The target is a bacterial DUF4280 domain-containing protein, and the binder is an antibody Fv with a heavy chain (HC) and a light chain (LC). The site is almost entirely loop, and it asks for two kinds of chemistry at once. One part is greasy, with Leu25, Pro26, Val43, Pro44, Phe45, Leu46, Ile79 and Cys81. Around it sit charges: Lys28, Lys29 and Lys96 are positive, while Asp27 and Glu84 are negative. A binder has to cover the greasy part without stranding polar groups there, and still answer each charge with its opposite.

Binder residues carry an HC or LC label here, and residues without one belong to the target. Numbers run sequentially along each chain as shown. All the structures and outcomes below are computed by a structure prediction model, and no experiment has confirmed any of them.

Target: MKPLLIQGTMLKCSFGSAPAPLMVLPDKKVNSMLPVAVSADHVPFLNILPFGMCSNPANPMVMAATAAAMGALTPVPCIPCTAEAWSGACGKVKVKGKPALNLDARLNCLYGGSIQAAAPMQPTVLL

Starting design, HC and LC: VH: QVQLVESGAEVKKPGSSVKVSCKASGGSIDDDFVSWVRQAPGQGPEWMGGIVPNSDVTKYAPKFQGRVTITADDFAGTVYMELSSLRSEDTAMYYCAKTEGIDPQKGMDVWGKGTTVTVSS VL: QSVLTQPPSVSAAPGQKVTISCSGSSSNIGFDKVSWYQQLPGTAPKLLIYDNNKRPSGIPDRFSGSKSGTSATLGITGLQTGDEADYYCGTLQLLDGIEYVFGGGTKLTVL

Folding the sequences together gives this model.
Amino acid sequence: MKPLLIQGTMLKCSFGSAPAPLMVLPDKKVNSMLPVAVSADHVPFLNILPFGMCSNPANPMVMAATAAAMGALTPVPCIPCTAEAWSGACGKVKVKGKPALNLDARLNCLYGGSIQAAAPMQPTVLL
Amino acid sequence: QVQLVESGAEVKKPGSSVKVSCKASGGSIDDDFVSWVRQAPGQGPEWMGGIVPNSDVTKYAPKFQGRVTITADDFAGTVYMELSSLRSEDTAMYYCAKTEGIDPQKGMDVWGKGTTVTVSS
Amino acid sequence: QSVLTQPPSVSAAPGQKVTISCSGSSSNIGFDKVSWYQQLPGTAPKLLIYDNNKRPSGIPDRFSGSKSGTSATLGITGLQTGDEADYYCGTLQLLDGIEYVFGGGTKLTVL
Repeated sequence: MKPLLIQGTMLKCSFGSAPAPLMVLPDKKVNSMLPVAVSADHVPFLNILPFGMCSNPANPMVMAATAAAMGALTPVPCIPCTAEAWSGACGKVKVKGKPALNLDARLNCLYGGSIQAAAPMQPTVLL
Repeated sequence: QVQLVESGAEVKKPGSSVKVSCKASGGSIDDDFVSWVRQAPGQGPEWMGGIVPNSDVTKYAPKFQGRVTITADDFAGTVYMELSSLRSEDTAMYYCAKTEGIDPQKGMDVWGKGTTVTVSS
Repeated sequence: QSVLTQPPSVSAAPGQKVTISCSGSSSNIGFDKVSWYQQLPGTAPKLLIYDNNKRPSGIPDRFSGSKSGTSATLGITGLQTGDEADYYCGTLQLLDGIEYVFGGGTKLTVL
């Protein structure tokens, strides 16, 4: 059984310059300090924070910035376009009727990045 | 079926504040994204911000950042919107609306009937 | 000035078909799922379409939605006089944060 993802689990994006913490919204009805993440915890800027700069040449904003720099690859600030829920090894464990996430969970950004848990856990840089 | 009802119409002077309530009945809004949307006469709707009541997480439209505060009452099933430094341009119908769940991209499936705020000297 | 651009008005006769366009950018329609709202005179907006092309319970199948690239389209067939309303597209916009944006609206007249 692989470890579950919790509030503050560091995530990485395949084209991101920096990791970012997974944000699991607190639940006033449950007195939990580190709530477990579920497949619905994918909402841009609520659950998924920017991964520094995006370097994907296929990202339209990177393409535009690179063209303006006369072909020099030019990263742009990350916008985590995570419109769909987490996939990949939703465990048999559920929280509020939603599958809990473990280290096998994967999340796609529409700008081409693949997002997953980074290891080990690191101190969070808050926005 | 969840229903949303805003507090009654208000007339305010420029420079003052208004606080509008939105009460839910027929179900819980605690785990939904609850938004405030206004509509000036003859204009389209304009999103002001929203809250997930069970977590107190808020998001505000950049245009209203610094003037609007959205809060939730844990026990009364009520969300509040306070708009400060009122001006005549703030005269509008104010709606509360919610999505199903915390993700605002799901569309606002329940709307209150709205309440009028009039700002005049 | 709306981030999402809609034609100001459209019209057609009862029984005909209309489409209403909504043009945006990669920051909103190009990334996200589009909703459509109907606002009958003197009433609050009502959700017609969510997730680009899905109808809430109670919305007839003569209302349809689609999205391609940075544009979305609402289709209405079998027009009825009761369809006279303002129609708004709505979606998330992601720039330096999250906000919800509406189109400027389209007034549908059934002649």

This design is the first current lead. Each trial makes its changes on the current lead and is compared with it.

Problem: HC Asp31, in CDR-H1, forms a salt bridge with Lys96. LC Gly97, in CDR-L3, only just reaches Phe45. What happens when HC Asp31 to Tyr and LC Gly97 to Pro are made together?

Solution: The pair underperforms in silico, and the current lead stays. HC Tyr31 turns to Asp27, with a hydrogen bond and packing, while LC Pro97 has no lasting contact with the target. A likely reason is charge: tyrosine cannot replace the salt bridge to Lys96. The two changes are not separated, though.

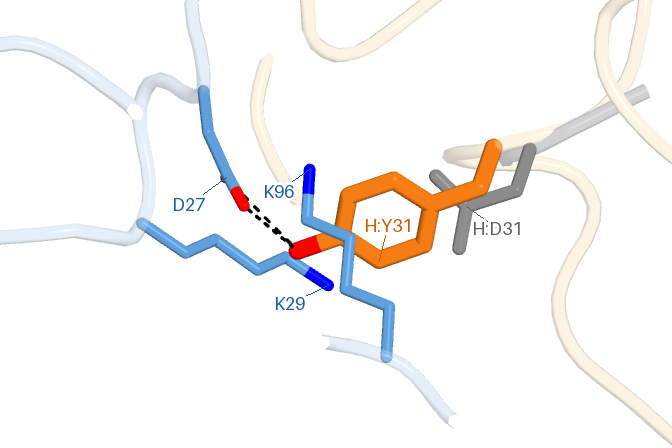
HC Asp31 to Tyr near Asp27, Lys29 and Lys96, with the old side chain in gray, the new one in orange and the target's residues in blue. Throughout, dashed lines are the polar contacts of just the one model drawn; only those that persist from model to model count as bonds in the text.

Problem: HC Asn54, in CDR-H2, hydrogen-bonds to Asp27, packs against Asp27 and Lys29, and pairs backbone to backbone with Lys28. LC Ile98, in CDR-L3, packs against Phe45 and Leu46. How does the interface respond to HC Asn54 to Ala with LC Ile98 to Glu?

Solution: This version falls far behind the current lead in silico, so neither change is kept. The model does not settle on a trustworthy placement for either new residue. Glutamate's charge is a poor match for greasy Phe45 and Leu46, which may be part of the cause, but the trial cannot assign blame.

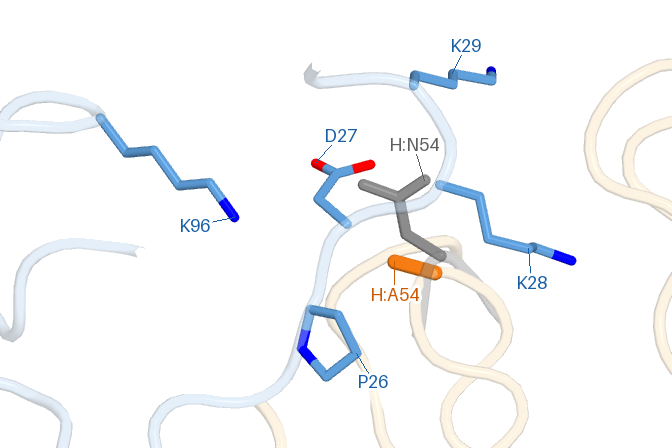
HC Asn54 to Ala, shown with Pro26, Asp27, Lys28, Lys29 and Lys96.

Problem: HC Asn54 to Ala comes up again, now with LC Gly97 to Gln. The asparagine has its contacts with Asp27, Lys28 and Lys29, and the glycine its faint touch on Phe45. Does this combination change the picture?

Solution: It performs about level with the current lead in silico, which therefore stays. HC Ala54 keeps the backbone pairing with Lys28 but loses the side-chain contacts, and LC Gln97 now packs against Phe45. HC Ile102 lets go of Leu25, and LC Ile98 of Leu46. Perhaps the preserved backbone pairing matters more than the asparagine side chain, although the glutamine could be offsetting a loss.

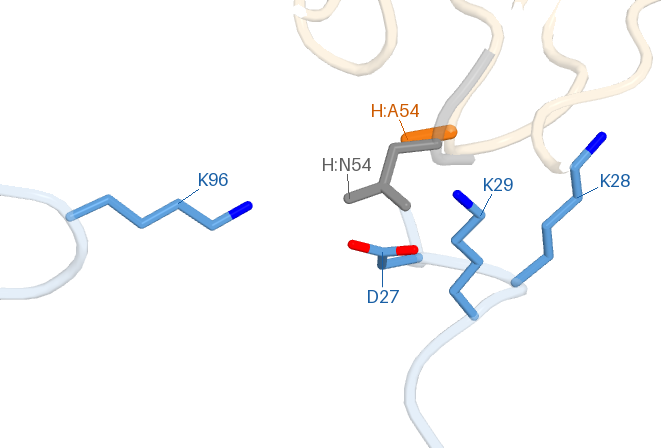
HC Asn54 to Ala beside Asp27, Lys28, Lys29 and Lys96.

Problem: Can large aromatic rings serve the charged edge? HC Asp31 to Trp replaces the partner of Lys96, and HC Asn54 to Tyr replaces the residue that contacts Asp27, Lys28 and Lys29.

Solution: The double change underperforms the current lead in silico and is dropped. HC Trp31 packs against Leu25, Asp27 and Lys96, and HC Tyr54 keeps its packing and its backbone pairing with Lys28. Contact is plentiful, but the salt bridges from HC Asp31 to Lys96 and from HC Asp30 to Lys29 are gone. Lost charge pairing is the likeliest reason.

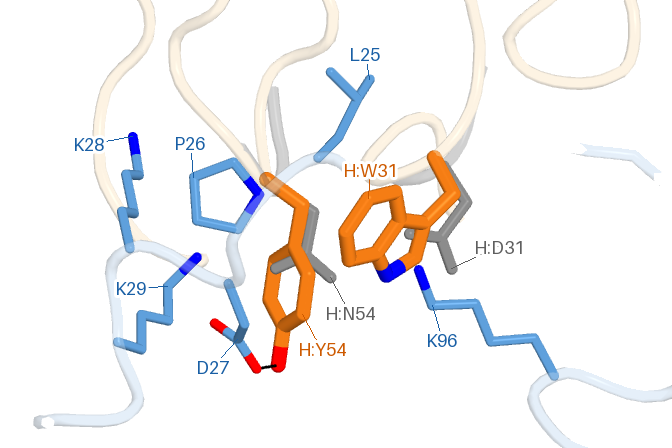
HC Asn54 to Tyr and HC Asp31 to Trp, among Leu25, Pro26, Asp27, Lys28, Lys29 and Lys96.

Problem: HC Ile102, in CDR-H3, packs against Leu25 and Val43, with polar Asp41 and Asn47 close by. What does HC Ile102 to Tyr do on its own?

Solution: It outperforms the current lead in silico and becomes the new one. HC Tyr102 still covers Leu25 and Val43, adds packing on Leu46 and Asn47, and hydrogen-bonds to Asp41 and Asn47. Tyrosine probably suits this spot because it pairs a broad ring with a polar hydroxyl, and the spot offers both greasy and polar neighbors.

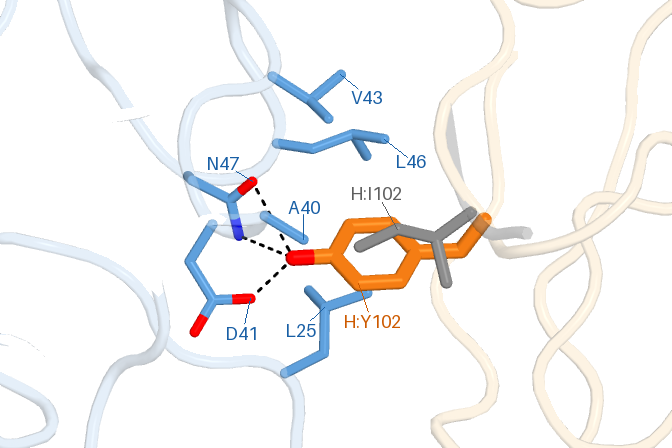
HC Ile102 to Tyr, with Leu25, Ala40, Asp41, Val43, Leu46 and Asn47.

Problem: HC Asp30, in CDR-H1, packs against Lys29 and forms a salt bridge with it. HC Ser55, in CDR-H2, sits against Leu25 and Pro26. What if HC Asp30 to Asn removes a negative charge and HC Ser55 to Glu adds one nearby?

Solution: The result is far worse in silico, and the current lead is unchanged. HC Asn30 loses its hold on Lys29. HC Glu55 stays on Leu25 and Pro26, while neighboring HC Asn54 gives up its hydrogen bond to Asp27 and its backbone pairing with Lys28. The inference is that the negative charge is wanted opposite Lys29 and not over the greasy pair, but the changes came together.

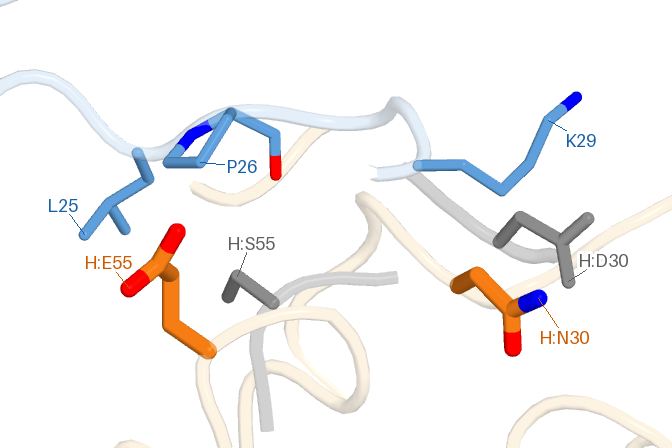
HC Ser55 to Glu and HC Asp30 to Asn, near Leu25, Pro26 and Lys29.

Problem: HC Asp103, in CDR-H3, hydrogen-bonds to His42 and packs against Val43. LC Lys33, in CDR-L1, forms a salt bridge with Glu84. How do HC Asp103 to Tyr and LC Lys33 to Ile fare?

Solution: They underperform by a wide margin in silico, and both are set aside. HC Tyr103 packs against Ala40 and Val43 without the bond to His42, and LC Ile33 makes no steady contact. Two polar partners, His42 and Glu84, are left unanswered, which plausibly explains the drop, though not how much each contributes.

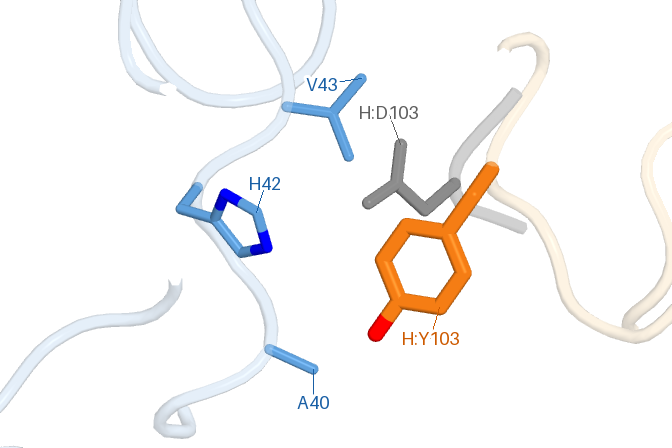
HC Asp103 to Tyr beside Ala40, His42 and Val43.

Problem: In CDR-H2, the backbone of HC Pro53 hydrogen-bonds to Lys28, and HC Ser55 packs against Leu25 and Pro26. Is there room for more bulk, with HC Pro53 to Tyr and HC Ser55 to Ile?

Solution: In silico the pair does far worse than the current lead, which stays in place. HC Tyr53 keeps the backbone bond and adds packing on Lys28, but HC Ile55 touches only Leu25. Nearby, HC Val52 comes off Leu25, and HC Asp74 loses its salt bridge with Lys28. The added size may be pushing the loop out of its fit.

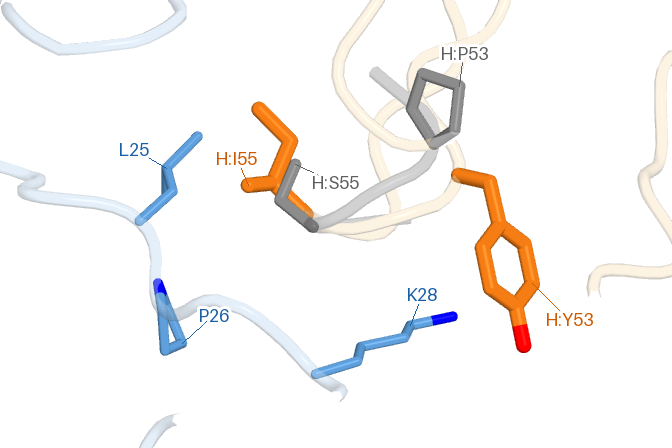
HC Ser55 to Ile and HC Pro53 to Tyr, with Leu25, Pro26 and Lys28.

Problem: LC Leu94, in CDR-L3, packs against Pro44, Phe45, Ile79 and Cys81, while LC Ser26, in CDR-L1, grazes Tyr111. What follows from LC Ser26 to Leu and LC Leu94 to Tyr?

Solution: Together they underperform in silico, and neither is carried forward. LC Leu26 finds Pro60, but LC Tyr94 holds only Pro44 and Phe45, giving up Ile79 and Cys81. A bulkier, more polar side chain may fill this greasy pocket less well than leucine.

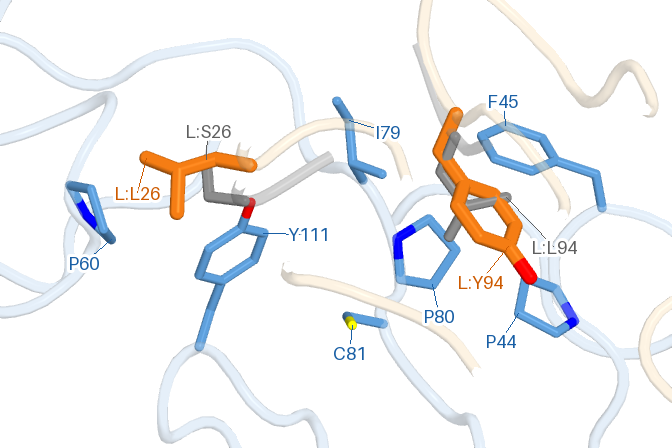
LC Leu94 to Tyr and LC Ser26 to Leu, among Pro44, Phe45, Pro60, Ile79, Pro80, Cys81 and Tyr111.

Problem: HC Ser55 packs against Leu25 and Pro26, and LC Gly97 barely meets Phe45. What do HC Ser55 to Pro and LC Gly97 to Asp bring?

Solution: The current lead holds, since this variant underperforms it in silico. HC Pro55 keeps both of the serine's contacts, and LC Asp97 packs against Phe45. The losses lie elsewhere: HC Asp30 lets go of Lys29, and HC Pro53 loses its backbone bond to Lys28. Weaker pairing with the lysines fits the result, but which change causes it is unclear.

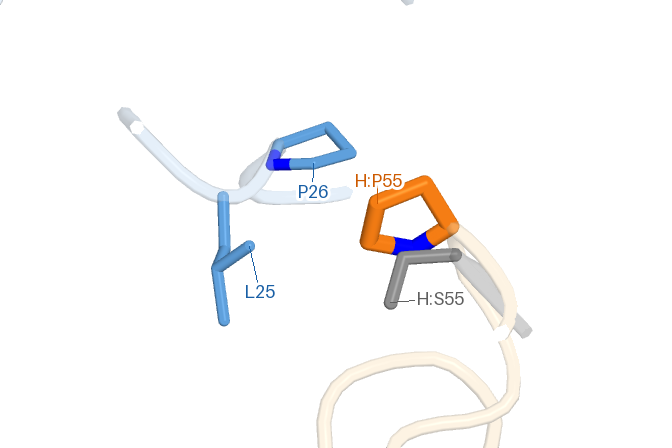
HC Ser55 to Pro near Leu25 and Pro26, with the old binder laid onto the new pose.

Problem: HC Asp103 bonds to His42 and packs against Val43, and LC Leu94 fills the space by Pro44, Phe45, Ile79 and Cys81. Can HC Asp103 to His and LC Leu94 to Met stand in for them?

Solution: The swap falls well short in silico, leaving the current lead as it was. HC His103 packs against Ala40, His42 and Val43 and bonds to the backbone of Ala40, while LC Met94 loses only Cys81. The contacts look nearly as full as before, so they do not explain a drop this large.

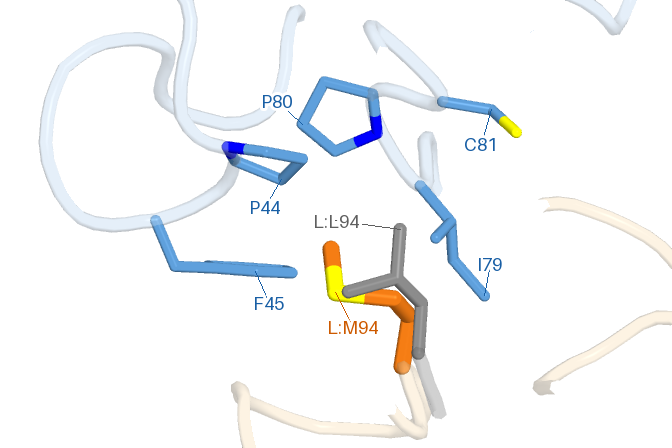
LC Leu94 to Met, with Pro44, Phe45, Ile79, Pro80 and Cys81.

Problem: HC Val52, in CDR-H2, packs against Leu25. What does a much larger side chain do there, with HC Val52 to Tyr as the only change?

Solution: It underperforms the current lead in silico and is not kept. HC Tyr52 reaches both Leu25 and Leu46, yet HC Ser55 comes off Leu25, HC Asp74 no longer packs against Lys28, and HC Phe75 leaves Lys29. The ring's size probably crowds its neighbors out of their own contacts.

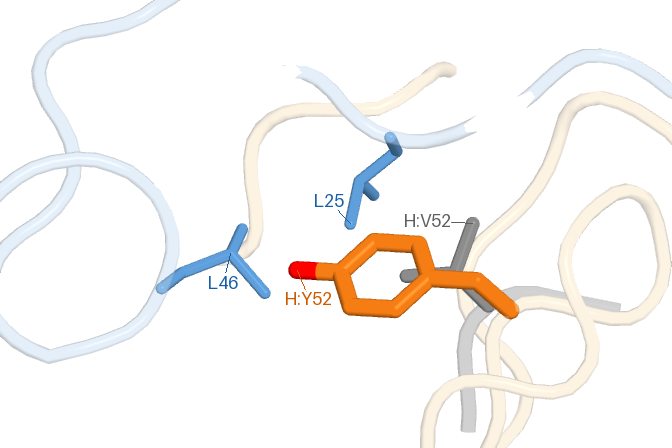
HC Val52 to Tyr beside Leu25 and Leu46.

Problem: How much rests on the leucine at LC position 94, which packs against Pro44, Phe45, Ile79 and Cys81? LC Leu94 to Ser tests it alone.

Solution: A great deal, it seems: the change is far worse in silico, and the leucine stays. The model finds no reliable placement for LC Ser94. Serine is small and polar, so it likely leaves the greasy pocket unfilled.

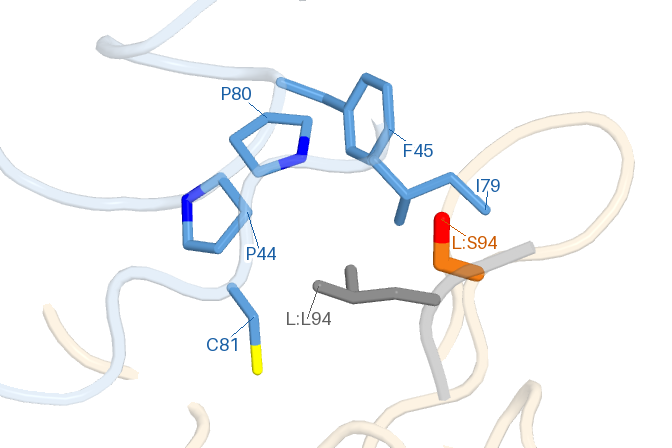
LC Leu94 to Ser, with Pro44, Phe45, Ile79, Pro80 and Cys81.

Problem: LC Phe31, in CDR-L1, packs against Cys81, Ala83 and Leu110, and LC Ile98 packs against Phe45 and Leu46. What happens with LC Phe31 to Arg and LC Ile98 to Leu?

Solution: The pair outperforms in silico, and both changes enter the current lead. LC Arg31 packs against Ile79 and Cys81 and hydrogen-bonds to Tyr111. LC Leu98 makes only light contact with Val43, Pro44 and Phe45, and LC Leu94 now keeps to Pro44 and Phe45. Arginine's long chain and polar end may suit this mixed edge, but the gain belongs to the pair until the changes are tried apart.

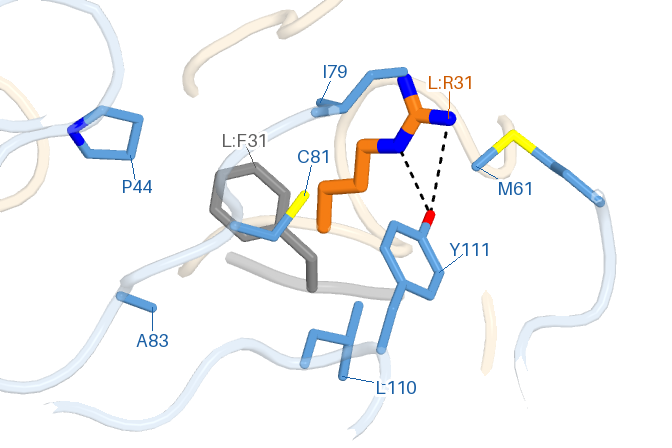
LC Phe31 to Arg, among Pro44, Met61, Ile79, Cys81, Ala83, Leu110 and Tyr111.

Problem: The backbone of HC Pro53 bonds to Lys28, and LC Leu94 now packs against Pro44 and Phe45. How do HC Pro53 to Ile and LC Leu94 to Trp compare?

Solution: They underperform heavily in silico, and the current lead stands. HC Ile53 merely brushes Lys28, without the backbone bond. LC Trp94 keeps Pro44 and Phe45, and HC Tyr102 even regains Val43 and Asn47. The lost bond may contribute, but the contacts do not account for the size of the drop.

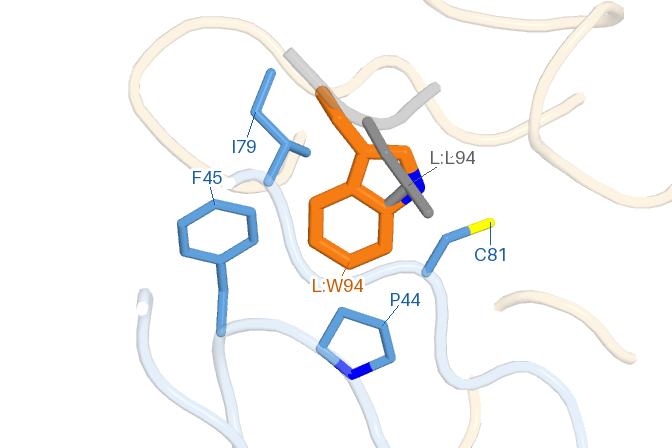
LC Leu94 to Trp, with Pro44, Phe45, Ile79 and Cys81.

The overall best is therefore the starting design with three changes: HC Ile102 to Tyr, LC Phe31 to Arg and LC Ile98 to Leu. It far outperforms the start in silico, and the model is confident in its predicted interface.

Final design, HC and LC: VH: QVQLVESGAEVKKPGSSVKVSCKASGGSIDDDFVSWVRQAPGQGPEWMGGIVPNSDVTKYAPKFQGRVTITADDFAGTVYMELSSLRSEDTAMYYCAKTEGYDPQKGMDVWGKGTTVTVSS VL: QSVLTQPPSVSAAPGQKVTISCSGSSSNIGRDKVSWYQQLPGTAPKLLIYDNNKRPSGIPDRFSGSKSGTSATLGITGLQTGDEADYYCGTLQLLDGLEYVFGGGTKLTVL

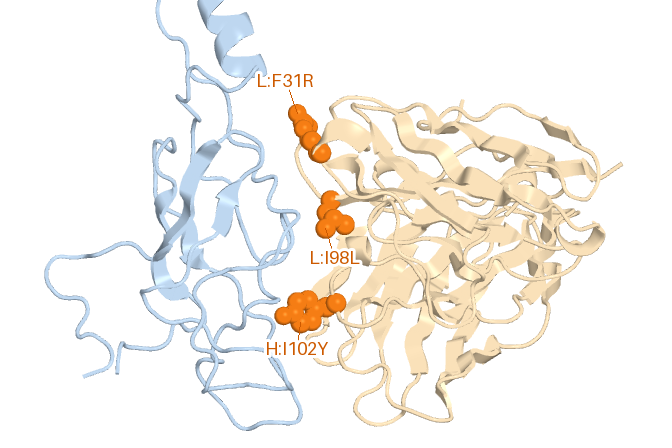
The whole final complex, with the target in pale blue, the binder in pale orange and the side chains that differ from the start as orange spheres.

What does this target want from a binder? The predictions favor acids facing the lysines: HC Asp30 for Lys29, HC Asp31 for Lys96, and HC Asp56 and HC Asp74 for Lys28. Every trial that replaces HC Asp30 or HC Asp31 scores lower, though always alongside a second change. LC Lys33 answers Glu84 in the same way, with the same caveat.

On the greasy side, LC position 94 wants leucine. Serine fails there by itself, and tyrosine, methionine and tryptophan all sit in losing pairs. HC position 102 favors tyrosine, the clearest single gain, because it can pack and hydrogen-bond at once. LC position 31 appears to welcome arginine, but only as tested with LC Leu98. At LC position 98 itself, a greasy residue looks safer than glutamate.

The CDR-H2 loop rewards restraint. HC Val52 is better left small, and HC Pro53 and HC Ser55 are best left alone, since every replacement tried there loses, if never in isolation. HC Asn54 seems more forgiving, as alanine roughly holds level in one pairing. HC Asp103 also looks worth keeping, with tyrosine and histidine both in heavily losing pairs. Above all, the predictions advise against trading a salt bridge for an aromatic ring, or forcing bulk into a loop that already fits.